The target is a DUF6894 domain-containing protein from the Rhizobium/Agrobacterium group, and the sequence here may be just one domain of it. The binding site spans several strands, an adjoining loop and the face of a helix, mixing hydrophobic patches with charged side chains.

Target sequence: MTRYFFHISQSGQTVLDHEGDEFASLDDARTNAVKAVRELVAAKIKSGLIILNEHMEVRDEADALRLIISFHEVIEGQLKR

The starting design is a 92-residue minibinder: MSEEREKELEELAKKFIEKIKEKGGLGGSRIAMQLKSFDRELEKMSIEELEFILELLEKIDVSKFSFSQQYKYEMLVAMTKHTLEEKKAEAQ

This is the structural model for those sequences.
Amino acid sequence: MTRYFFHISQSGQTVLDHEGDEFASLDDARTNAVKAVRELVAAKIKSGLIILNEHMEVRDEADALRLIISFHEVIEGQLKR
Amino acid sequence: MSEEREKELEELAKKFIEKIKEKGGLGGSRIAMQLKSFDRELEKMSIEELEFILELLEKIDVSKFSFSQQYKYEMLVAMTKHTLEEKKAEAQ
């Protein structure tokens, strides 16, 4: 189990995840991050908020950047066709 | 609305803000779960109660909120407004 931190970056500012969560693999952490981004995007759309240039950054305990999930790219993946 | 219920809503608004201001606060993956918890509480409220709690939330001095706190606050206020609008639409 490895602890990963799921920060939100928005226009150069960051919502820090101080606790993190444990996953068996980076692939499991990626699945969690994509799910979280989808939930946040859905909540923003439902509530009439604008989705800015936002990303979820997944970092490990050494603060190394392991993944970046773009909110806009997740949305674009649902809009094709 | 009763004075007792007003006090309950005042305490709930304070609880929401305390959660937003917690230094250890939930990260991005857990913000969605916290928002669902807020949403469940808001969905239980009447139009009058939602108007009351929205007014309380909007009176909060946010000038010293961190970026993280402002991010969460904006979502809470937007959710409260949305729930109120939905309930008003259902009543017509």

The binder's helix 2 meets target F6, the acidic stretch around E19 and D21, and the helical residues E39 and L40. Its helix 4 reaches from target I8, Q10 and V15 on the strands across to K44, K46, S47 and L49.

All structures and effects on binding described here are computed predictions, not laboratory measurements. Each mutant is built on and compared with the template, meaning the best design so far, and substitutions always refer to the binder.

## Mutant 1: L26M, F67G, E74D

Together, L26M, F67G and E74D appear to impair predicted binding. In helix 4, F67 lies across target Q10, Q13, T14 and V15, and glycine gives up nearly all of that contact. The binder's M26, in a loop, only grazes the target, while D74 loses a faint contact with target L49. The missing ring is the likeliest cause, though the substitutions are not separated here.

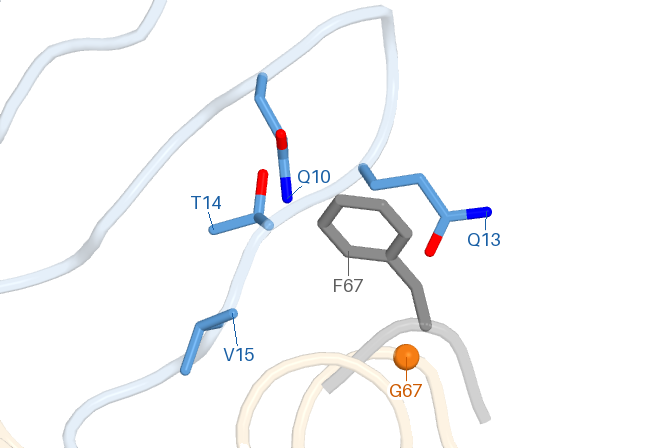
F67G beside target Q10, Q13, T14 and V15, with the old side chain in gray, the new residue in orange and the target's residues in blue. Dashes in these pictures mark polar contacts in a single prediction; the description keeps to bonds found in a majority of the models.

## Mutant 2: F67M

Following F67M alone, the binder is predicted to bind more weakly. Methionine holds on to only target Q13, and binder Y71 also loses touch with target Q10. Hydrophobicity alone seems insufficient: a flexible chain probably cannot cover this strand surface as a flat ring does.

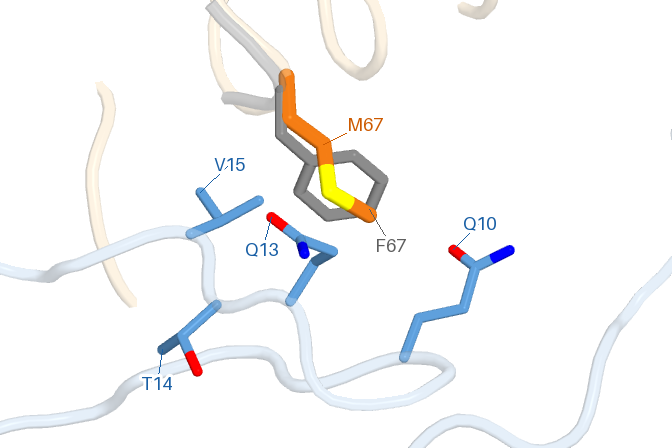
F67M with target Q10, Q13, T14 and V15.

## Mutant 3: L26D

Once L26D is made, the modelled interaction is strengthened, and this mutant becomes the template. The loop leucine has no consistent partner, whereas aspartate rests against target V15. Elsewhere, binder S29 gains a hydrogen bond to target N32, and binder I31 comes away from target L40. A short polar residue may suit the loop's shape better, but the contacts offer no clear explanation.

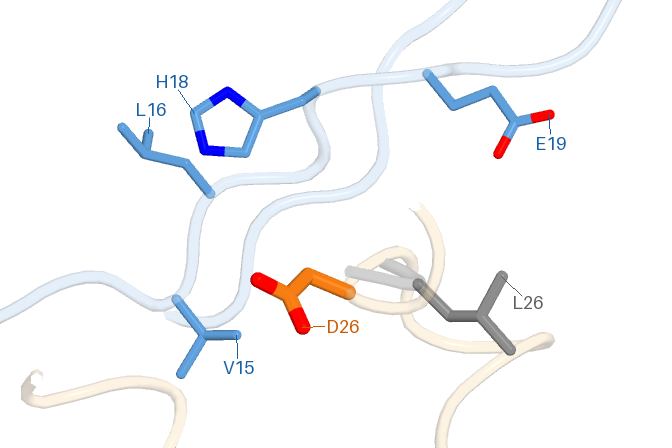
L26D with target V15, L16, H18 and E19.

## Mutant 4: S29L

S29L appears to improve predicted binding and is carried forward. This helix 2 position trades its hydrogen bond to target N32 for packing against target F6, F23 and N32. Burying a leucine beside aromatic rings plausibly repays the lost polar bond. Binder A32 also shifts from target E39 to A36, and binder D26 loosens from target V15.

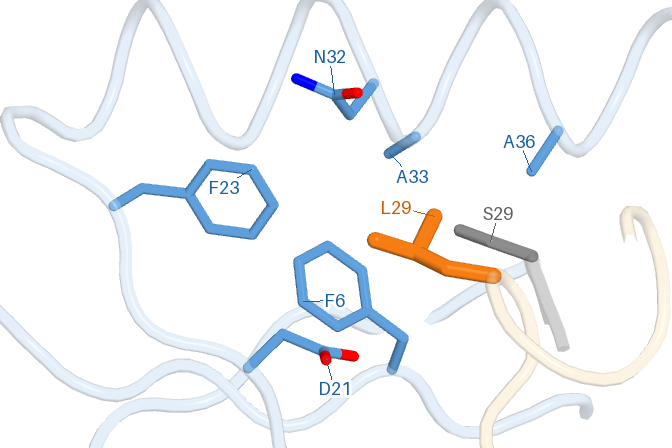
S29L among target F6, D21, F23, N32, A33 and A36.

## Mutant 5: H82Y

With H82Y, the binder is expected to bind about as strongly as before, so the template keeps histidine. Both rings lean from helix 4 onto target K46 and S47, but tyrosine lacks the hydrogen bond to the K46 backbone. That bond seems dispensable when a ring still covers the spot.

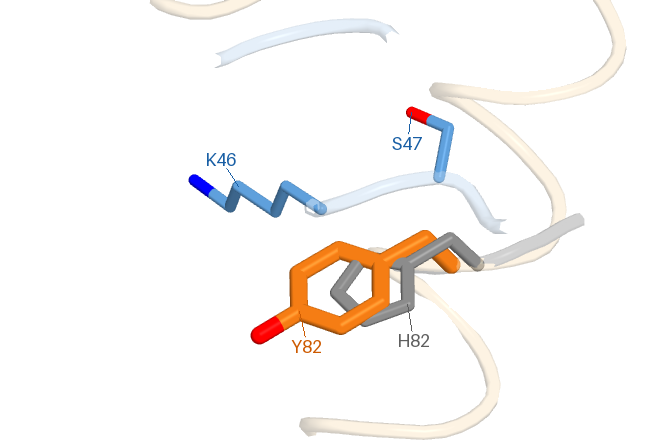
H82Y next to target K46 and S47.

## Mutant 6: D26E, R30Q, Y71S

Once D26E, R30Q and Y71S are made, the computed interaction is undermined. Binder Y71 sits against target I8, Q10 and V15 and hydrogen bonds to E54, and serine reaches none of them. In helix 2, glutamine gives up arginine's salt bridge to target D21 and its hydrogen bond to the backbone of target G20. Binder position 26 stays peripheral. The loss of either tyrosine or arginine could account for the result.

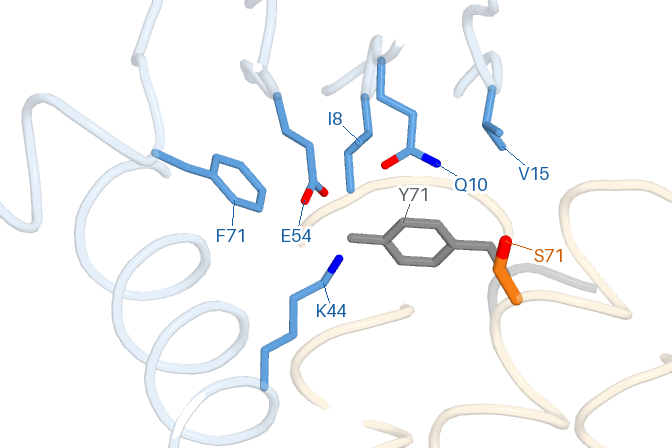
Y71S with target I8, Q10, V15, K44, E54 and F71.

## Mutant 7: D26K, G28I, H82W

The combination of D26K, G28I and H82W appears to impair predicted binding severely. Binder G28 forms a backbone-to-backbone hydrogen bond with target F6. Isoleucine loses it, despite contacting target F6, I8 and D17 and making a new backbone hydrogen bond to D17. Binder K26 merely brushes target D17 and E19, and W82 retains the histidine's contacts.

Glycine lets backbones approach closely, so a branched side chain at binder position 28 may force a poorer fit. It is the leading suspect, although it is not tested alone.

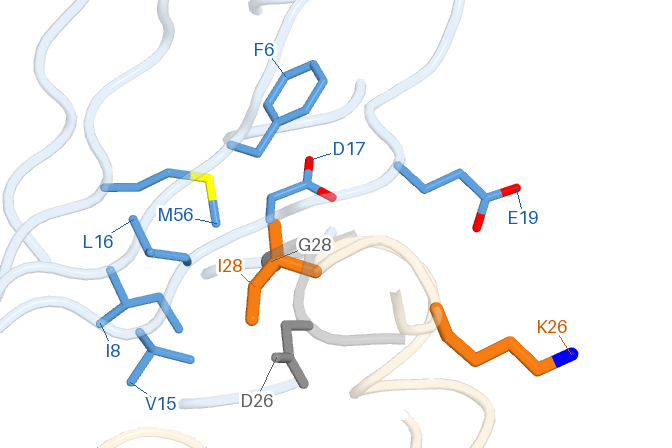
G28I and D26K with target F6, I8, V15, L16, D17, E19 and M56.

## Mutant 8: G24K, L35I, M75L

Following G24K, L35I and M75L, the binder is predicted to bind more strongly, and all three enter the template. In the binder's loop, K24 settles against target E19, K23 picks up target H18, and D26 returns to target V15. In helix 4, L75 touches target K44 and L49, where methionine touches A43 and K44. Binder I35, in helix 2, stays at the margin near target L40 and A43.

Lysine should suit the acidic target loop even without a salt bridge, and leucine may fit well beside target L49, but the gain cannot be assigned to any one substitution.

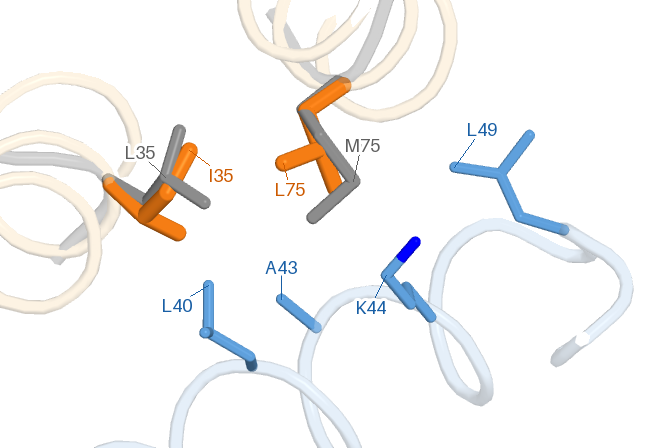
M75L and L35I with target L40, A43, K44 and L49.

## Mutant 9: D39N, Y71W, L75V

With D39N, Y71W and L75V in place, the modelled interaction is weakened. Tryptophan keeps target I8 and the hydrogen bond to E54 and adds L40, but no longer lies against Q10, V15 or K44. The shorter valine also lets go of target K44, while binder position 39 makes no lasting contact either way. Poorer packing along helix 4 is a reasonable reading, and keeping the hydrogen bond does not rescue this mutant.

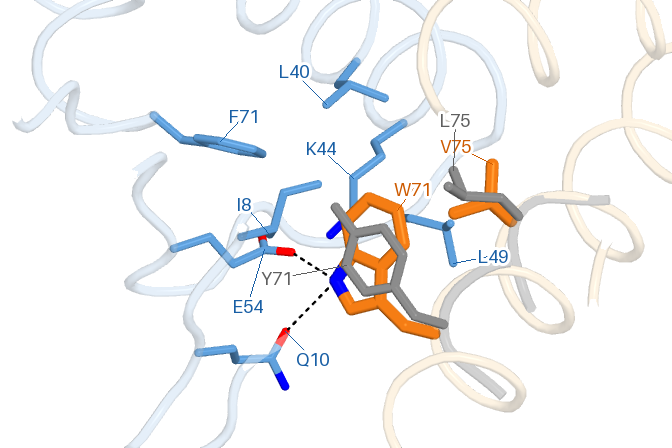
Y71W and L75V with target I8, Q10, L40, K44, L49, E54 and F71.

## Mutant 10: D39S

D39S appears to have no real effect on predicted binding and is not kept. Neither side chain at this helix 2 position engages the target consistently, so removing the charge probably costs little.

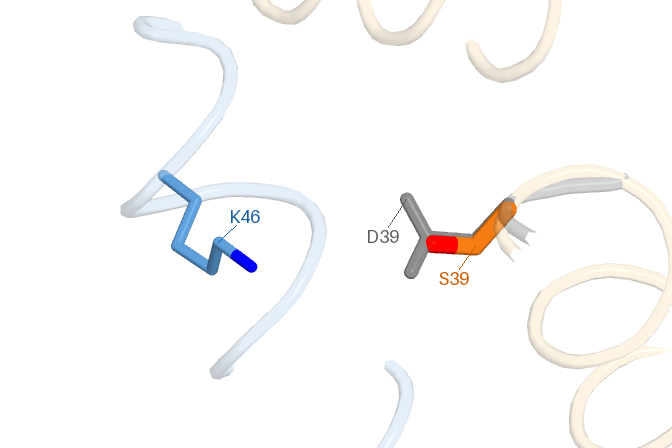
D39S with target K46.

## Mutant 11: K24D

Following K24D, the binder is expected to bind more weakly. Aspartate leaves target E19 and only skims H18. Nearby, binder K23 loses target H18, binder D26 loses target V15, and binder R30 loses its hydrogen bond to target G20. A new backbone hydrogen bond between binder G25 and target H18 does not make up for this. Repulsion from the target's acidic residues may be rearranging the loop.

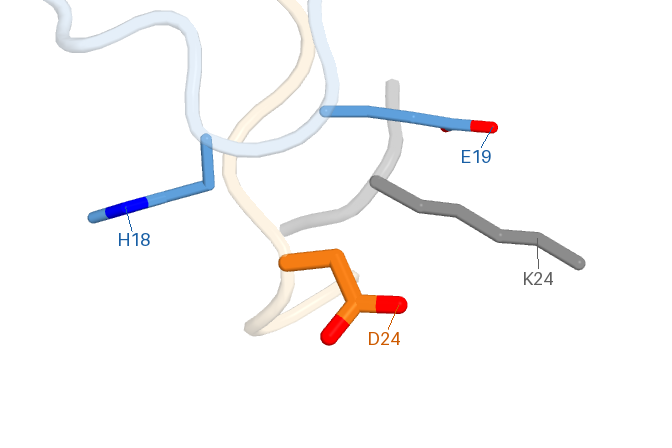
K24D beside target H18 and E19.

## Mutant 12: S68T

Once S68T is made, the predicted interaction stays much as in the template, which keeps serine. Either residue at this helix 4 position touches target V15, and the extra methyl group finds no new partner. Binder D26 moves from target V15 to H18 with no evident consequence.

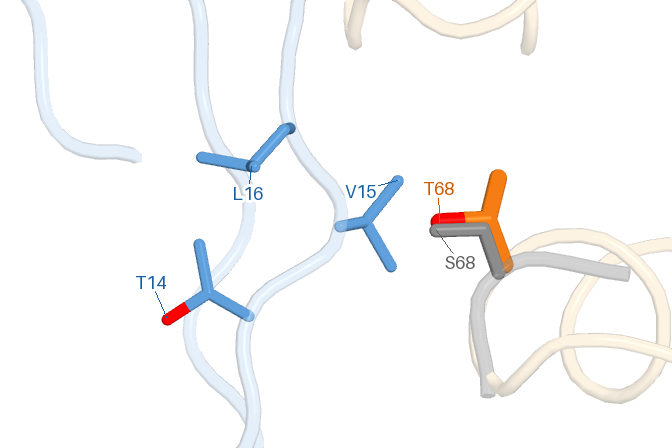
S68T with target T14, V15 and L16.

## Mutant 13: E74S

E74S appears to leave computed binding unchanged and is not adopted. Glutamate and serine alike make only glancing contact with target L49, which suggests that this helix 4 position contributes little to the interface.

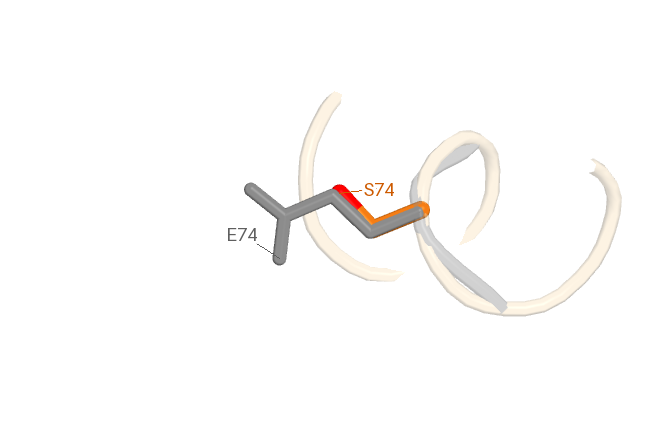
E74S on the binder, with no target residue near enough to be drawn.

## Mutant 14: A32V

After A32V, the binder is predicted to bind about as well as before, and alanine stays. From helix 2, alanine touches target A36, while valine also reaches E39 and L40. There is room for the larger residue, but the contacts do not explain why filling it brings no gain.

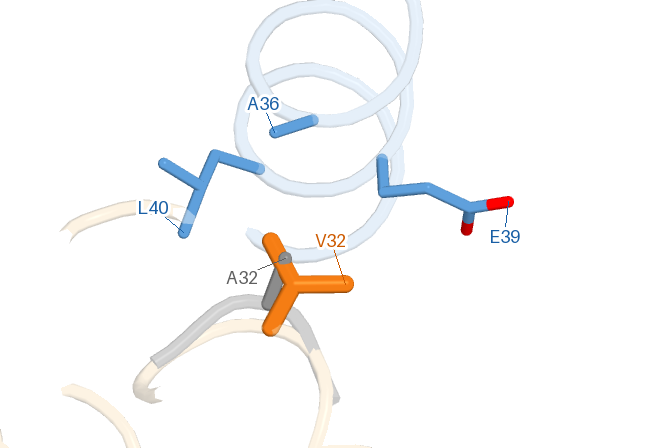
A32V facing target A36, E39 and L40.

## Mutant 15: L29F

Once L29F is made, the modelled interaction is undermined. In the current template, leucine nestles among target F6, D21, F23 and N32, and phenylalanine retains only F6 and N32. Since serine also does worse than leucine, this spot seems to want a hydrophobic side chain of the right shape, with a rigid ring fitting less well.

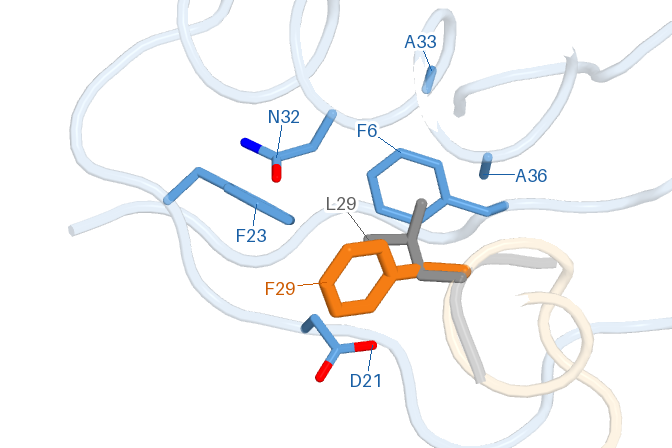
L29F among target F6, D21, F23, N32, A33 and A36.

## Mutant 16: S68A

S68A appears to make no difference to predicted binding, so the template is unchanged. Alanine meets target V15 just as serine and threonine do, implying that a small side chain is enough and the hydroxyl is optional.

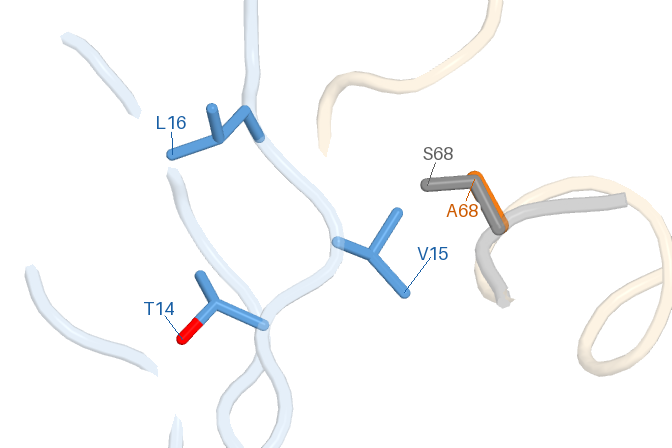
S68A with target T14, V15 and L16.

## Mutant 17: D39A

Following D39A, the binder is expected to bind about as strongly as the template, which retains aspartate. Alanine has no stable target partner either. Together with the serine result, this marks binder position 39 as tolerant.

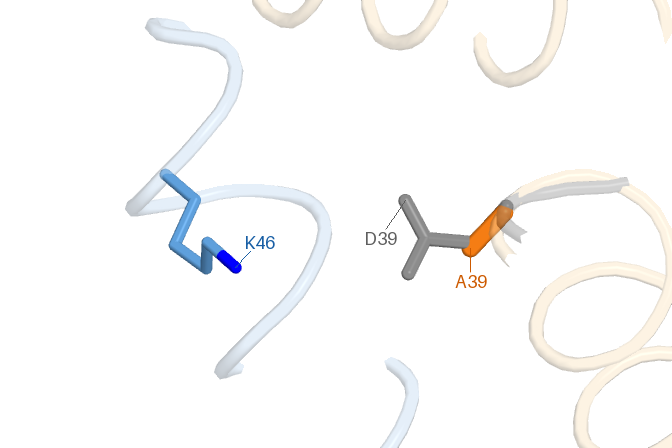
D39A with target K46.

## Mutant 18: F67W

With F67W, the computed interaction is preserved, and phenylalanine remains in the template. Tryptophan covers target Q10, Q13 and T14, though it gives up V15. Set beside the weaker prediction for methionine, this supports the idea that a broad aromatic face is what matters here.

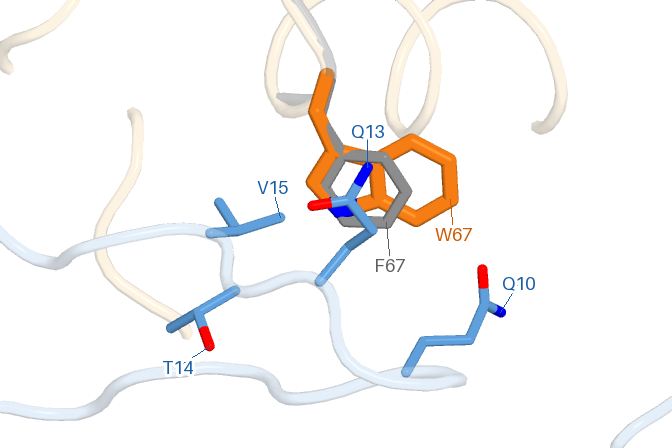
F67W with target Q10, Q13, T14 and V15.

## Mutant 19: K23F, F67L, A78L

Together, K23F, F67L and A78L appear to impair predicted binding greatly. Binder L67 hardly reaches the strand surface that the ring covers, and binder F23 loses lysine's contact with target H18. In helix 4, L78 touches target L49 as alanine does. Binder D26 and S68 both leave target V15, and binder R30 loses its bond to target G20.

New salt bridges from binder D39 and E43 to target K46 do not compensate. Losing the ring at binder position 67 fits the earlier results, but the other substitutions may add to the damage.

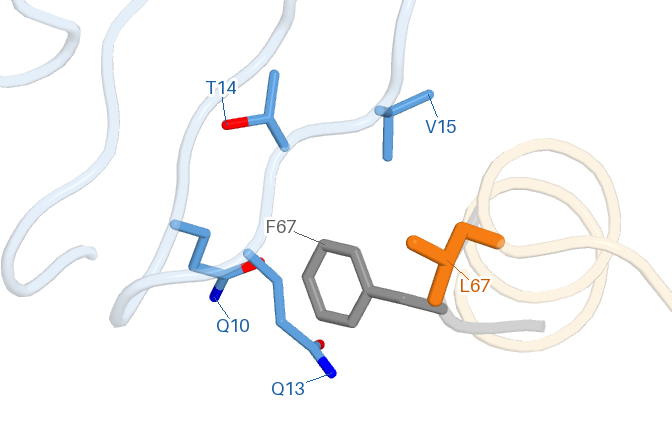
F67L with target Q10, Q13, T14 and V15.

## The best design and what the target wants

The best design overall is mutant 8, which carries G24K, L26D, S29L, L35I and M75L. It is predicted to bind far better than the starting design, and its interface is modelled with confidence.

Final sequence: MSEEREKELEELAKKFIEKIKEKKGDGGLRIAMQIKSFDRELEKMSIEELEFILELLEKIDVSKFSFSQQYKYELLVAMTKHTLEEKKAEAQ

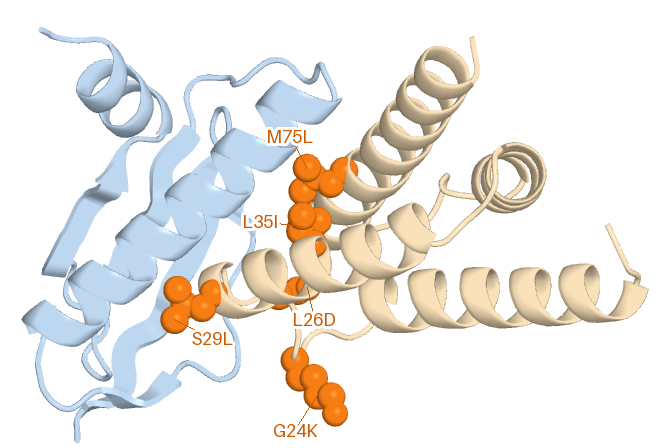
The whole final complex, with the target in pale blue, the binder in pale orange and the side chains that differ from the start as orange spheres.

In and just before the binder's helix 2, the predictions favor aspartate over leucine at 26, and leucine at 29 against target F6 and F23. Both preferences rest on single substitutions. Lysine at binder position 24, beside target E19, does better than aspartate. Combined mutants also argue, less directly, for keeping binder G28 for its backbone bond to target F6, and binder R30 for its salt bridges to target E19 and D21.

On helix 4, the predictions favor phenylalanine or tryptophan at 67, lying over target Q10, Q13 and T14. With less certainty, they favor binder Y71, which combines packing with a hydrogen bond to target E54, and binder L75 against target K44 and L49. Binder positions 32, 39, 68, 74 and 82 accept the single substitutions tried without improving.

The changes the predictions disfavor are a non-aromatic residue at binder position 67, phenylalanine at 29, an acid at 24 and probably bulk at 28. Across these models, the target rewards side chains that match the shape of its strand surface and the edge of its acidic loop, while extra size alone brings no gain.